# A minibinder against a MobA-like NTP transferase domain

The site on this bacterial MobA-like NTP transferase domain-containing protein posed a mixed chemical problem. A helix, a strand and their neighbouring loops presented small hydrophobic patches among charged side chains and polar backbone groups, so a binder had to cover the former while finding partners for the latter.

The target sequence: MAKRARQVTDAHAVVVLAAGGSTRLGQPKQLLSRQGETLVHRMVRLARELAPAQVLVVVGANAQAVTSSIAGLDATPVANHHWERGLASSLQVAGAHLLPTVTAVMVVACDQPAIERSHLQALLSGARVSASGCAGTRHGNVLGVPAVVPRAWFNSAGASGDRGFGARLRQLPVDTVHVLQAPELGLDIDTPEDLARARDAGWIDAGR

The 73-residue starting binder: DEEALEGASEEEVEELAKEPGYSPEFIAFLKAQAVYNRLSAEAGEDDTEEERRARTREANEAWRAWEEELRAQ

Predicted structure:
């Protein structure tokens, strides 16, 4: 029987994780700016460029300010009232809001200021051809967000406490996951020292 | 429109690479994208697990080659 070429479905969603309290940093990391644009606004704008069926922004701490920052963008803020329980609670909330037609979900954090459209597009493209339907970002020994996973992974998203999908991605056979190495995405902004490094690298505007 | 070029074939990207005005980074990205596009077009509902894994390996190799070109710059 002749093998038929097939198109991988491109009905994808983007989930922007923006619920954290930024307690070690002392200010809302979602609202730090790069080139005059808040990080959360920037991430939603980049997400829209991938032509998703929906963009969900999970908000928690600072929910009003984060929601206001993205009010002009085509994105749906969804509240996680239990954001202190960790990342898995945010994924559970996002999963409850996915449209029925979505089969693949990109998960991004807003505290990786070095993310560019090309990385996100390559991640989406690679996930469409990978055996697992997954793609992830590696920096050092960390494999995680930005990542693309099948919608079905959200069926158990809340069961893992503060764990995201990183451990599950690492458990997949290596030749079933598309992996993008991006050492520059290892700079998460969690502390004032991280913020200073991000400003020195030019990824965050000075003077805030 | 650089977004429109993301649909270029591997052969078309090789021709684009001969033109002035495109950064090496952008050309390398287009090369990886062209591989993804071909692999997506070759994917079928009847693929075996080994065929799916082989496509994954090829996608990963294309990305690795892109990264190596950029670091060599």
């Amino acid at each position: 029987m002749a093998k038929r070429a097939r198109q991988v479905t491109d009905a994808h969603a983007v989930v922007v994780l923006a619920a954290g309290g930024s307690t070690r940093l002392g200010q809302p990391k979602q609202l730090l700016s790069r080139q005059g644009e808040t990080l959360v606004h920037r991430m939603v704008r980049l997400a829209r460029e991938l032509a998703p069926a929906q963009v969900l922004v999970v908000v928690g701490a600072n929910a009003q300010a984060v929601t206001s920052s993205i009010a002009g963008l085509d994105a749906t803020p969804v509240a996680n009232h239990h954001w202190e329980r960790g990342l898995a609670s945010s994924l559970q909330v996002a999963g409850a809001h996915l449209l029925p037609t979505v089969t693949a979900v990109m998960v991004v954090a807003c505290d990786q200021p070095a993310i560019e459209r090309s990385h996100l597009q390559a991640l989406l493209s690679g996930a469409r051809v990978s055996a697992s339907g997954c793609a992830g970002t590696r920096h050092g020994n960390v494999l995680g967000v930005p990542a693309v996973v099948p919608r079905a992974w959200f069926n158990s998203a809340g069961a893992s406490g503060d764990r995201g999908f990183g451990a599950r991605l690492r458990q997949l056979p290596v030749d079933t996951v598309h992996v993008l190495q991006a050492p520059e995405l290892g700079l998460d902004i969690d502390t004032p020292e991280d913020l200073a490094r991000a400003r020195d690298a030019g990824w965050i505007d000075a003077g805030r | 429109d650089e977004e429109a070029l993301e649909g270029a074939s591997e052969e078309e990207v090789e021709e684009l690479a001969k033109e002035p005005g495109y950064s090496p980074e952008f050309i390398a990205f287009l090369k990886a994208q062209a591989v993804y596009n071909r692999l997506s077009a070759e994917a079928g509902e009847d693929d075996t697990e080994e065929e799916r894994r082989a496509r994954t390996r090829e996608a990963n190799e294309a990305w690795r080659a892109w990264e190596e070109e950029l670091r060599a710059q």

Every structure and binding outcome here was predicted by computation, and none was measured. Each variant was made from the best design at that point, called the template, and judged against it. Substitutions always refer to the binder.

1. S40Y, in helix 3, conferred improved predicted binding. The serine had only grazed target R6, Q7 and V129, whereas the tyrosine lay against R6, R128 and V129 and hydrogen-bonded to D10. The ring probably supplied the reach to cover the valine and the arginine stems while offering the aspartate a hydroxyl. Binder E67 lost its packing against target Q181, but the variant became the template.

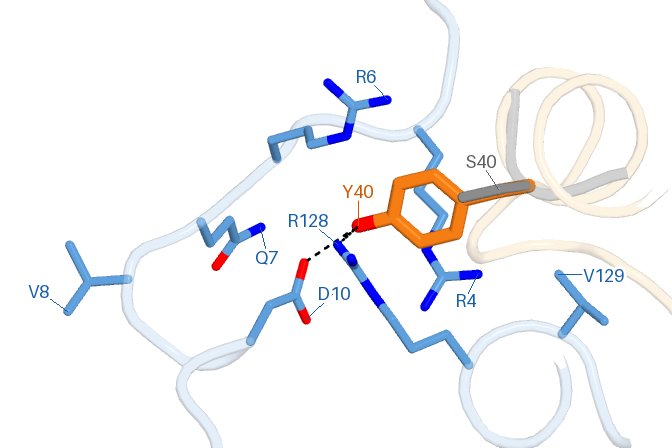
S40Y, with the old side chain gray, the new one orange and target residues, including R6, D10, R128 and V129, blue. The close-ups each come from a single predicted structure, whose polar contacts are dashed; the discussion ignores those that don't recur across predictions.

2. D47L, in the loop before helix 4, and R52Y, within that helix, were together likely to be very detrimental to binding. D47 had made no lasting contact, while R52 had rested against target A131. The variant could not be placed reliably on the target, and this pair alone could not show which substitution was responsible. Both were dropped.

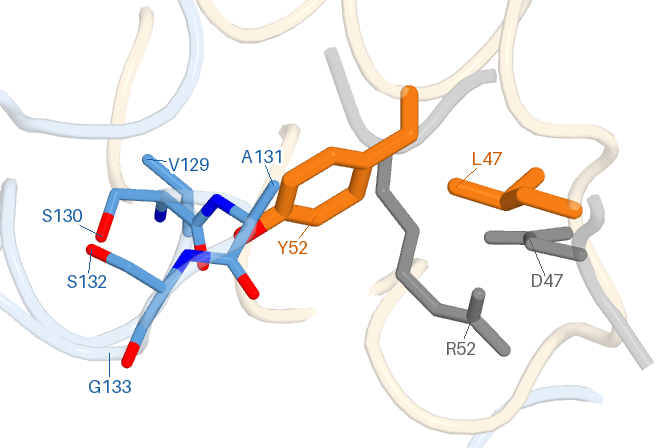
D47L and R52Y laid onto the template's pose, near target V129, S130 and A131.

3. With E6N in helix 1, the modelled interaction was undermined. The glutamate had formed a salt bridge with target R117, but the shorter, neutral asparagine merely brushed R117 and Q121. Losing the charge pair probably cost more than a new one, between binder R71 and target E184, returned. E6 stayed.

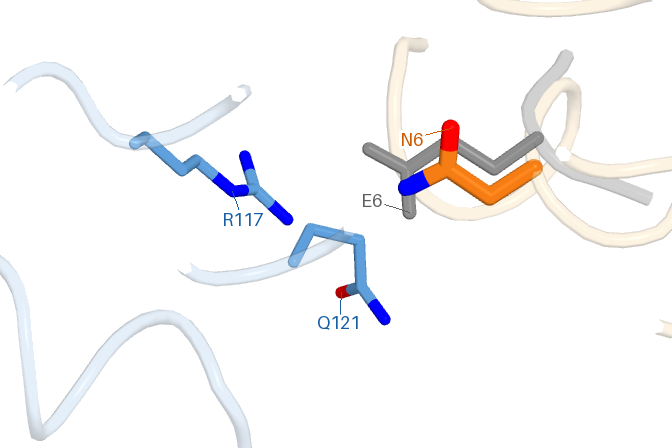
E6N beside target R117 and Q121.

4. The binder was altered by T56E in helix 4, and its predicted grip loosened greatly. The threonine had nestled among target S130, D175, T176 and V177, hydrogen-bonding to the backbone of A131 and D175. No credible complex emerged with glutamate, which was presumably too long for this niche and brought a like charge close to D175. T56 was retained.

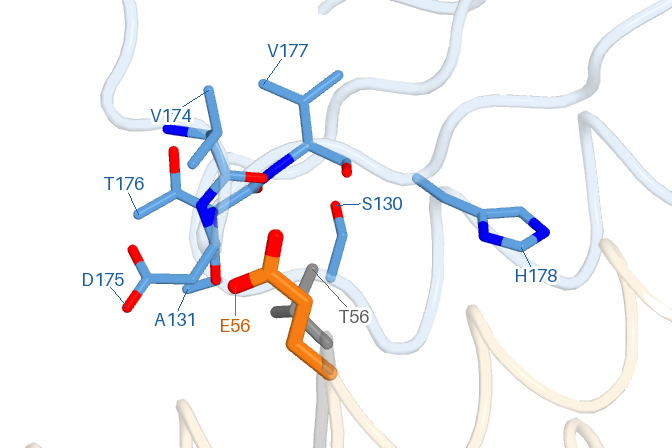
T56E superimposed on the template's pose, among target S130, A131, D175, T176 and V177.

5. With E2F in helix 1 and A8L in the following loop, the computed grip neither tightened nor loosened. Neither original residue had touched the target consistently, and the leucine did not either. The phenylalanine leaned on target R117, while binder E6 and E67 gained packing against target Q121 and Q181, respectively. These additions brought no evident benefit, and the template stood.

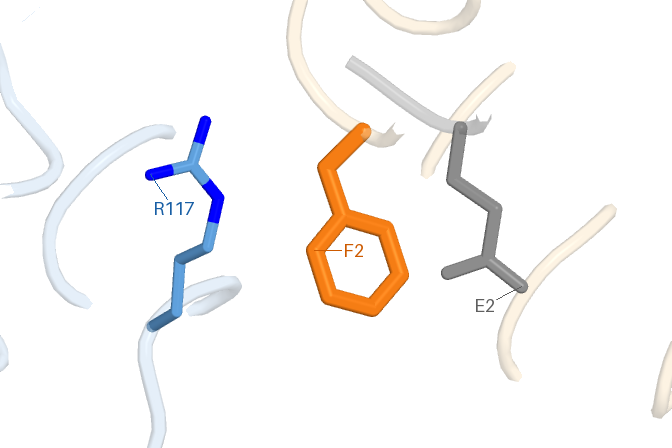
E2F beside target R117.

6. With L39Y and Y40I in helix 3, the target was predicted to be engaged far worse than by the template. Position 39 still met target V129. Isoleucine at 40 kept target R128 and V129 but lost R6 and the hydrogen bond to D10. Those losses, or the added bulk at 39, may have contributed, though the effects were not separated. The pair was discarded.

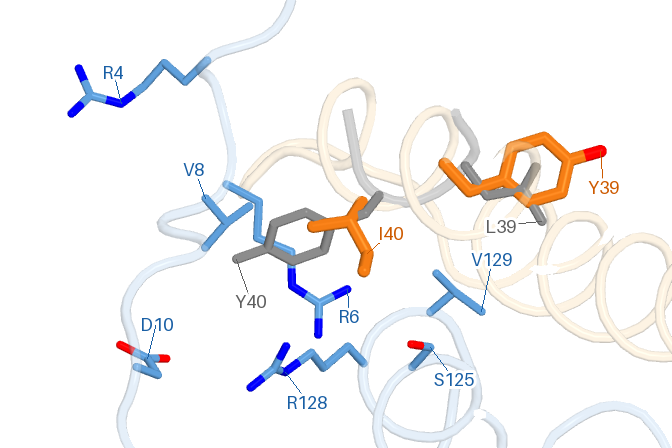
L39Y and Y40I near target R6, D10, R128 and V129.

7. Q33F in helix 3 and A43G in the next loop conferred essentially no change in predicted binding. Position 33 exchanged a hydrogen bond to target S125 for packing against Q121 and A122, plausibly an even trade. Glycine, like alanine, only skimmed the target's N-terminal segment. Although binder E67 regained its hold on target Q181, neither substitution was kept.

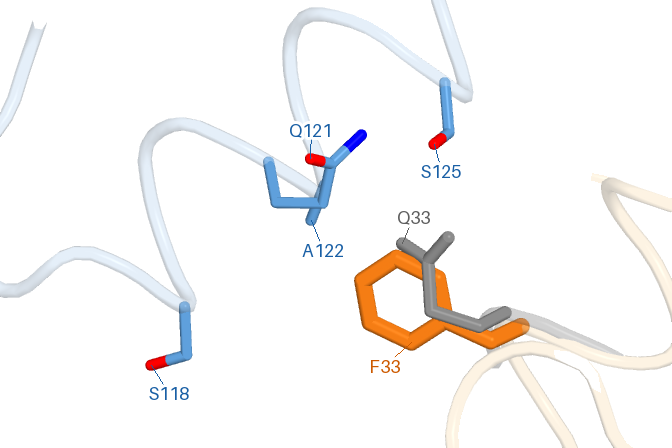
Q33F facing target Q121, A122 and S125.

8. N60F, in helix 4, was expected to be severely detrimental to binding. The asparagine had hydrogen-bonded to the backbone of target V177 and V179, and had both bonded to and lain against H178. A phenyl ring cannot replace an amide's donor and acceptor, and it needs more room, which may explain why no dependable binding mode was found. N60 remained.

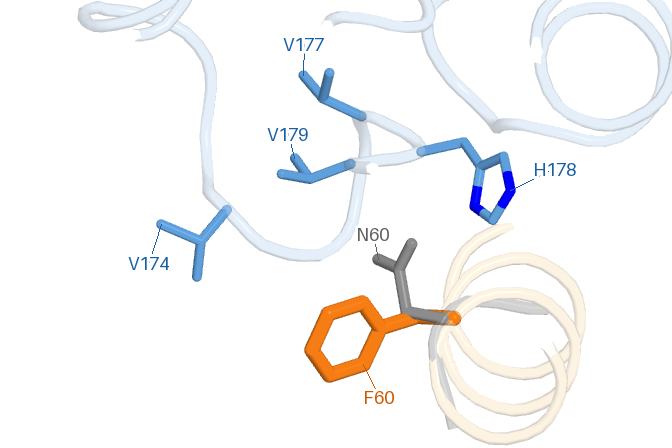
N60F laid onto the template's pose, beside target V177, H178 and V179.

9. Owing to Q33L and Y36W in helix 3, the computed interaction was badly undermined. Leucine gave up the hydrogen bond to target S125. Y36 had covered target A122, S125, G126 and H178 and hydrogen-bonded to the histidine, whereas tryptophan turned to S125, R128 and V129, bonding to the S125 backbone. Binder W66 and E67 gained contacts, but T56 and N60 lost some. The larger ring may have shifted the binder's seating, though it was not tested alone. The template was unchanged.

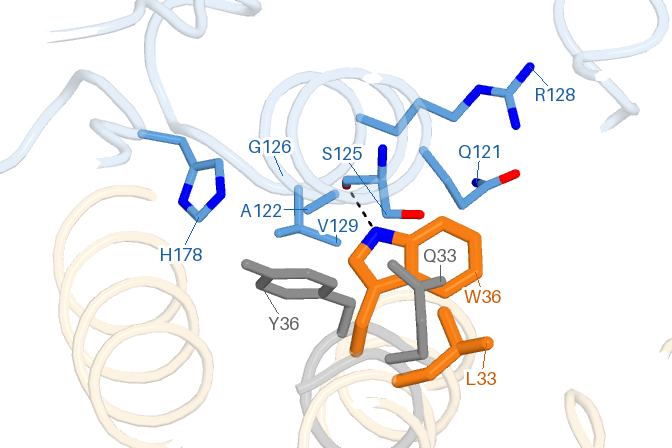
Q33L and Y36W near target A122, S125, R128, V129 and H178.

10. Helix 4 was altered by R52Y alone, and the predicted grip loosened sharply. The arginine had lain against target A131, and with tyrosine the complex could not be modelled convincingly. This substitution was therefore enough to reproduce the failure of variant 2. One modest contact hardly explained so large an effect, although a rigid ring might fit poorly where a flexible chain had lain. R52 was kept.

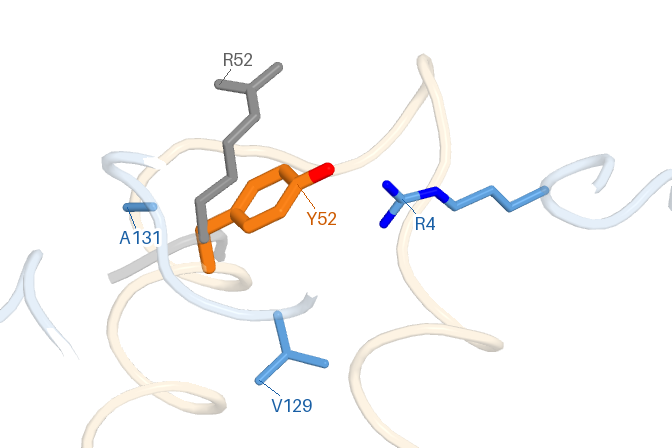
R52Y superimposed on the template's pose, near target R4, V129 and A131.

11. With A41Q in helix 3 and N60I in helix 4, the modelled grip loosened. Position 41 made no steady contact before or after. Isoleucine still touched target H178 but lost all the asparagine's hydrogen bonds, the likelier cause. Binder T56 also lost contacts, Y36 traded target A122 for V129, and binder E67 recovered target Q181. The penalty was milder than with N60F, perhaps because isoleucine is smaller, but the variant was set aside.

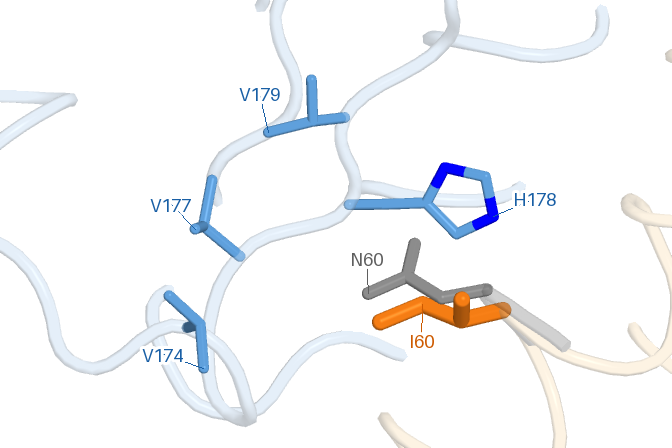
N60I beside target V177, H178 and V179.

12. With Y40E and A41R in helix 3, predicted engagement was about as good as the template's. Glutamate gave up the tyrosine's packing and its bond to target D10, only brushing K3, R6, R128 and V129. Position 41 still found no partner, and binder E67 again met target Q181. General attraction to these basic surroundings may have offset the lost ring, a compensation unavailable to isoleucine in variant 6. The template stood.

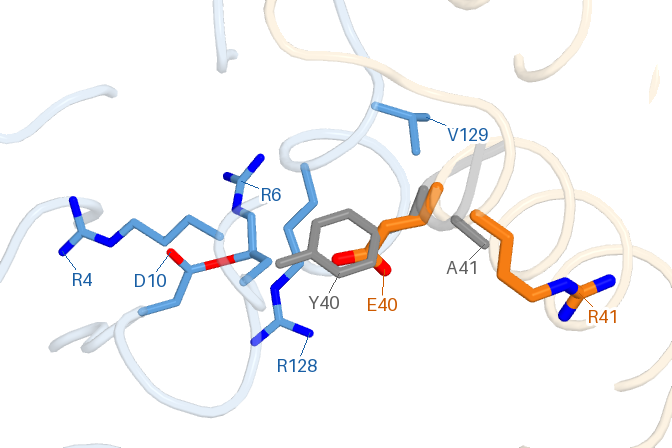
Y40E and A41R near target R6, D10, R128 and V129.

13. E3W, in helix 1, conferred no appreciable change in computed binding. A salt bridge to target R117 gave way to packing against R117 and S118, and binder E67 settled against target Q181. An indole can lie favorably along an arginine, which probably made up for the lost charge pair. The substitution was not carried forward.

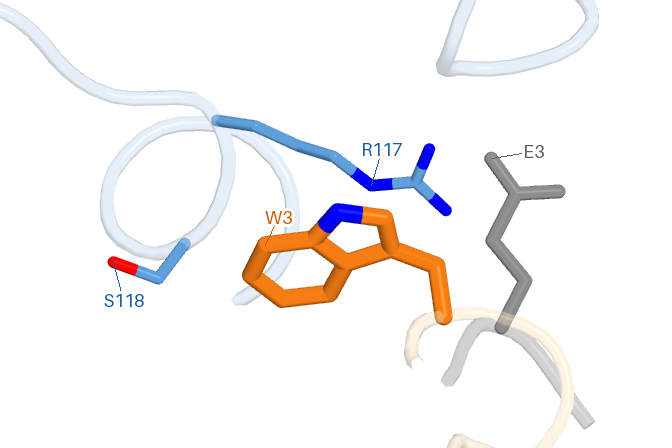
E3W beside target R117 and S118.

14. T56Y and E67F, both in helix 4, were likely to be highly detrimental to binding. E67 had only grazed target Q181 in the template, whereas T56 had sat tightly between the target loops bearing A131 and D175. No trustworthy arrangement was obtained for the variant. Given T56E, crowding at 56 was the natural suspect, though E67F could not be cleared. Both were rejected.

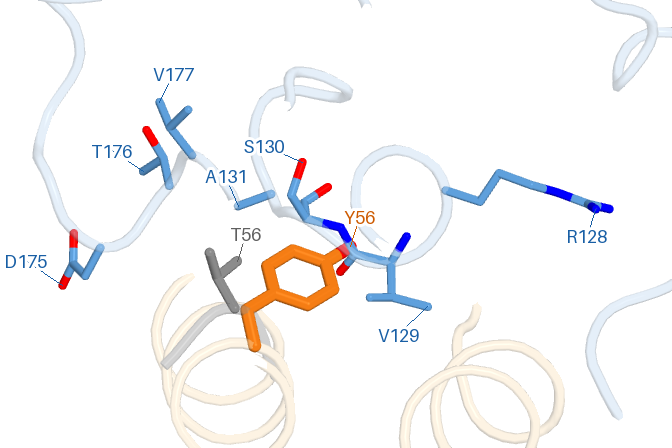
T56Y laid onto the template's pose, among target S130, A131, D175 and T176.

15. Through A43M in the loop after helix 3 and W66Y in helix 4, the predicted interaction was reinforced. Alanine had scarcely reached target R4, but methionine extended onto R128 and V129, the patch also covered by binder Y40. Neither residue at 66 held a steady contact, while binder E67 regained its packing and backbone hydrogen bond with target Q181. Fuller burial of the valine by a flexible, nonpolar chain was a plausible explanation, but W66Y could have helped indirectly. Both were kept.

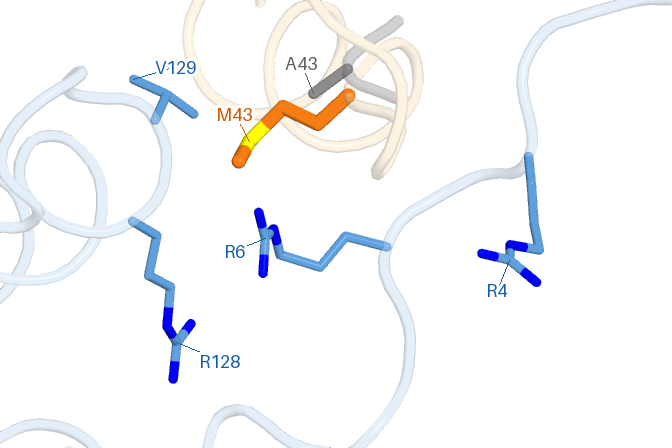
A43M near target R4, R6, R128 and V129.

The best design overall was variant 15, carrying S40Y, A43M and W66Y. It was predicted to bind far better than the starting binder, and its interface was modelled with confidence.

Its sequence: DEEALEGASEEEVEELAKEPGYSPEFIAFLKAQAVYNRLYAEMGEDDTEEERRARTREANEAWRAYEEELRAQ

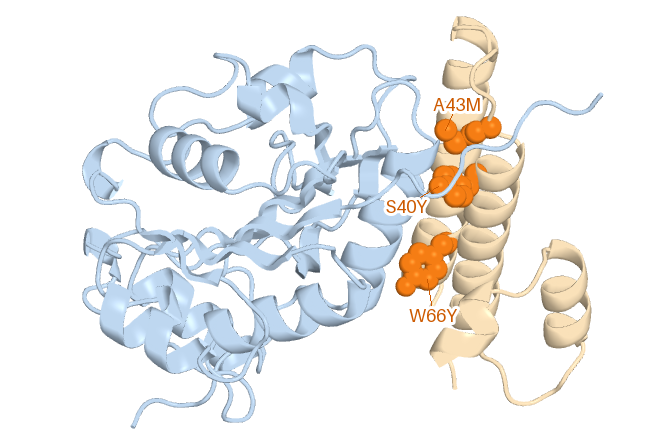
The whole final complex, with the target pale blue, the binder pale orange and the side chains that differ from the start as orange spheres.

For this target, the predictions favored a close-fitting polar centre on binder helix 4: a small threonine at 56 and an asparagine at 60, both hydrogen-bonded to target backbone, with arginine retained at 52. Around that centre, binder Y36 bridged the target helix and H178, binder W63 covered target A122, H178 and L180, and binder R53 and R57 paired with target D175, although W63, R53 and R57 were never varied.

At the rim, the predictions favored larger side chains reaching target R128 and V129 alongside binder L39: tyrosine at 40 and, tested only with W66Y, methionine at 43. Opposite target R117, they preferred an acid at binder position 6, while position 3 accepted either an acid or an aromatic ring. They argued against enlarging 56, replacing the amide at 60 with a hydrophobe or putting tyrosine at 52, and, less certainly because those substitutions came in pairs, against extra bulk at 36 or 39.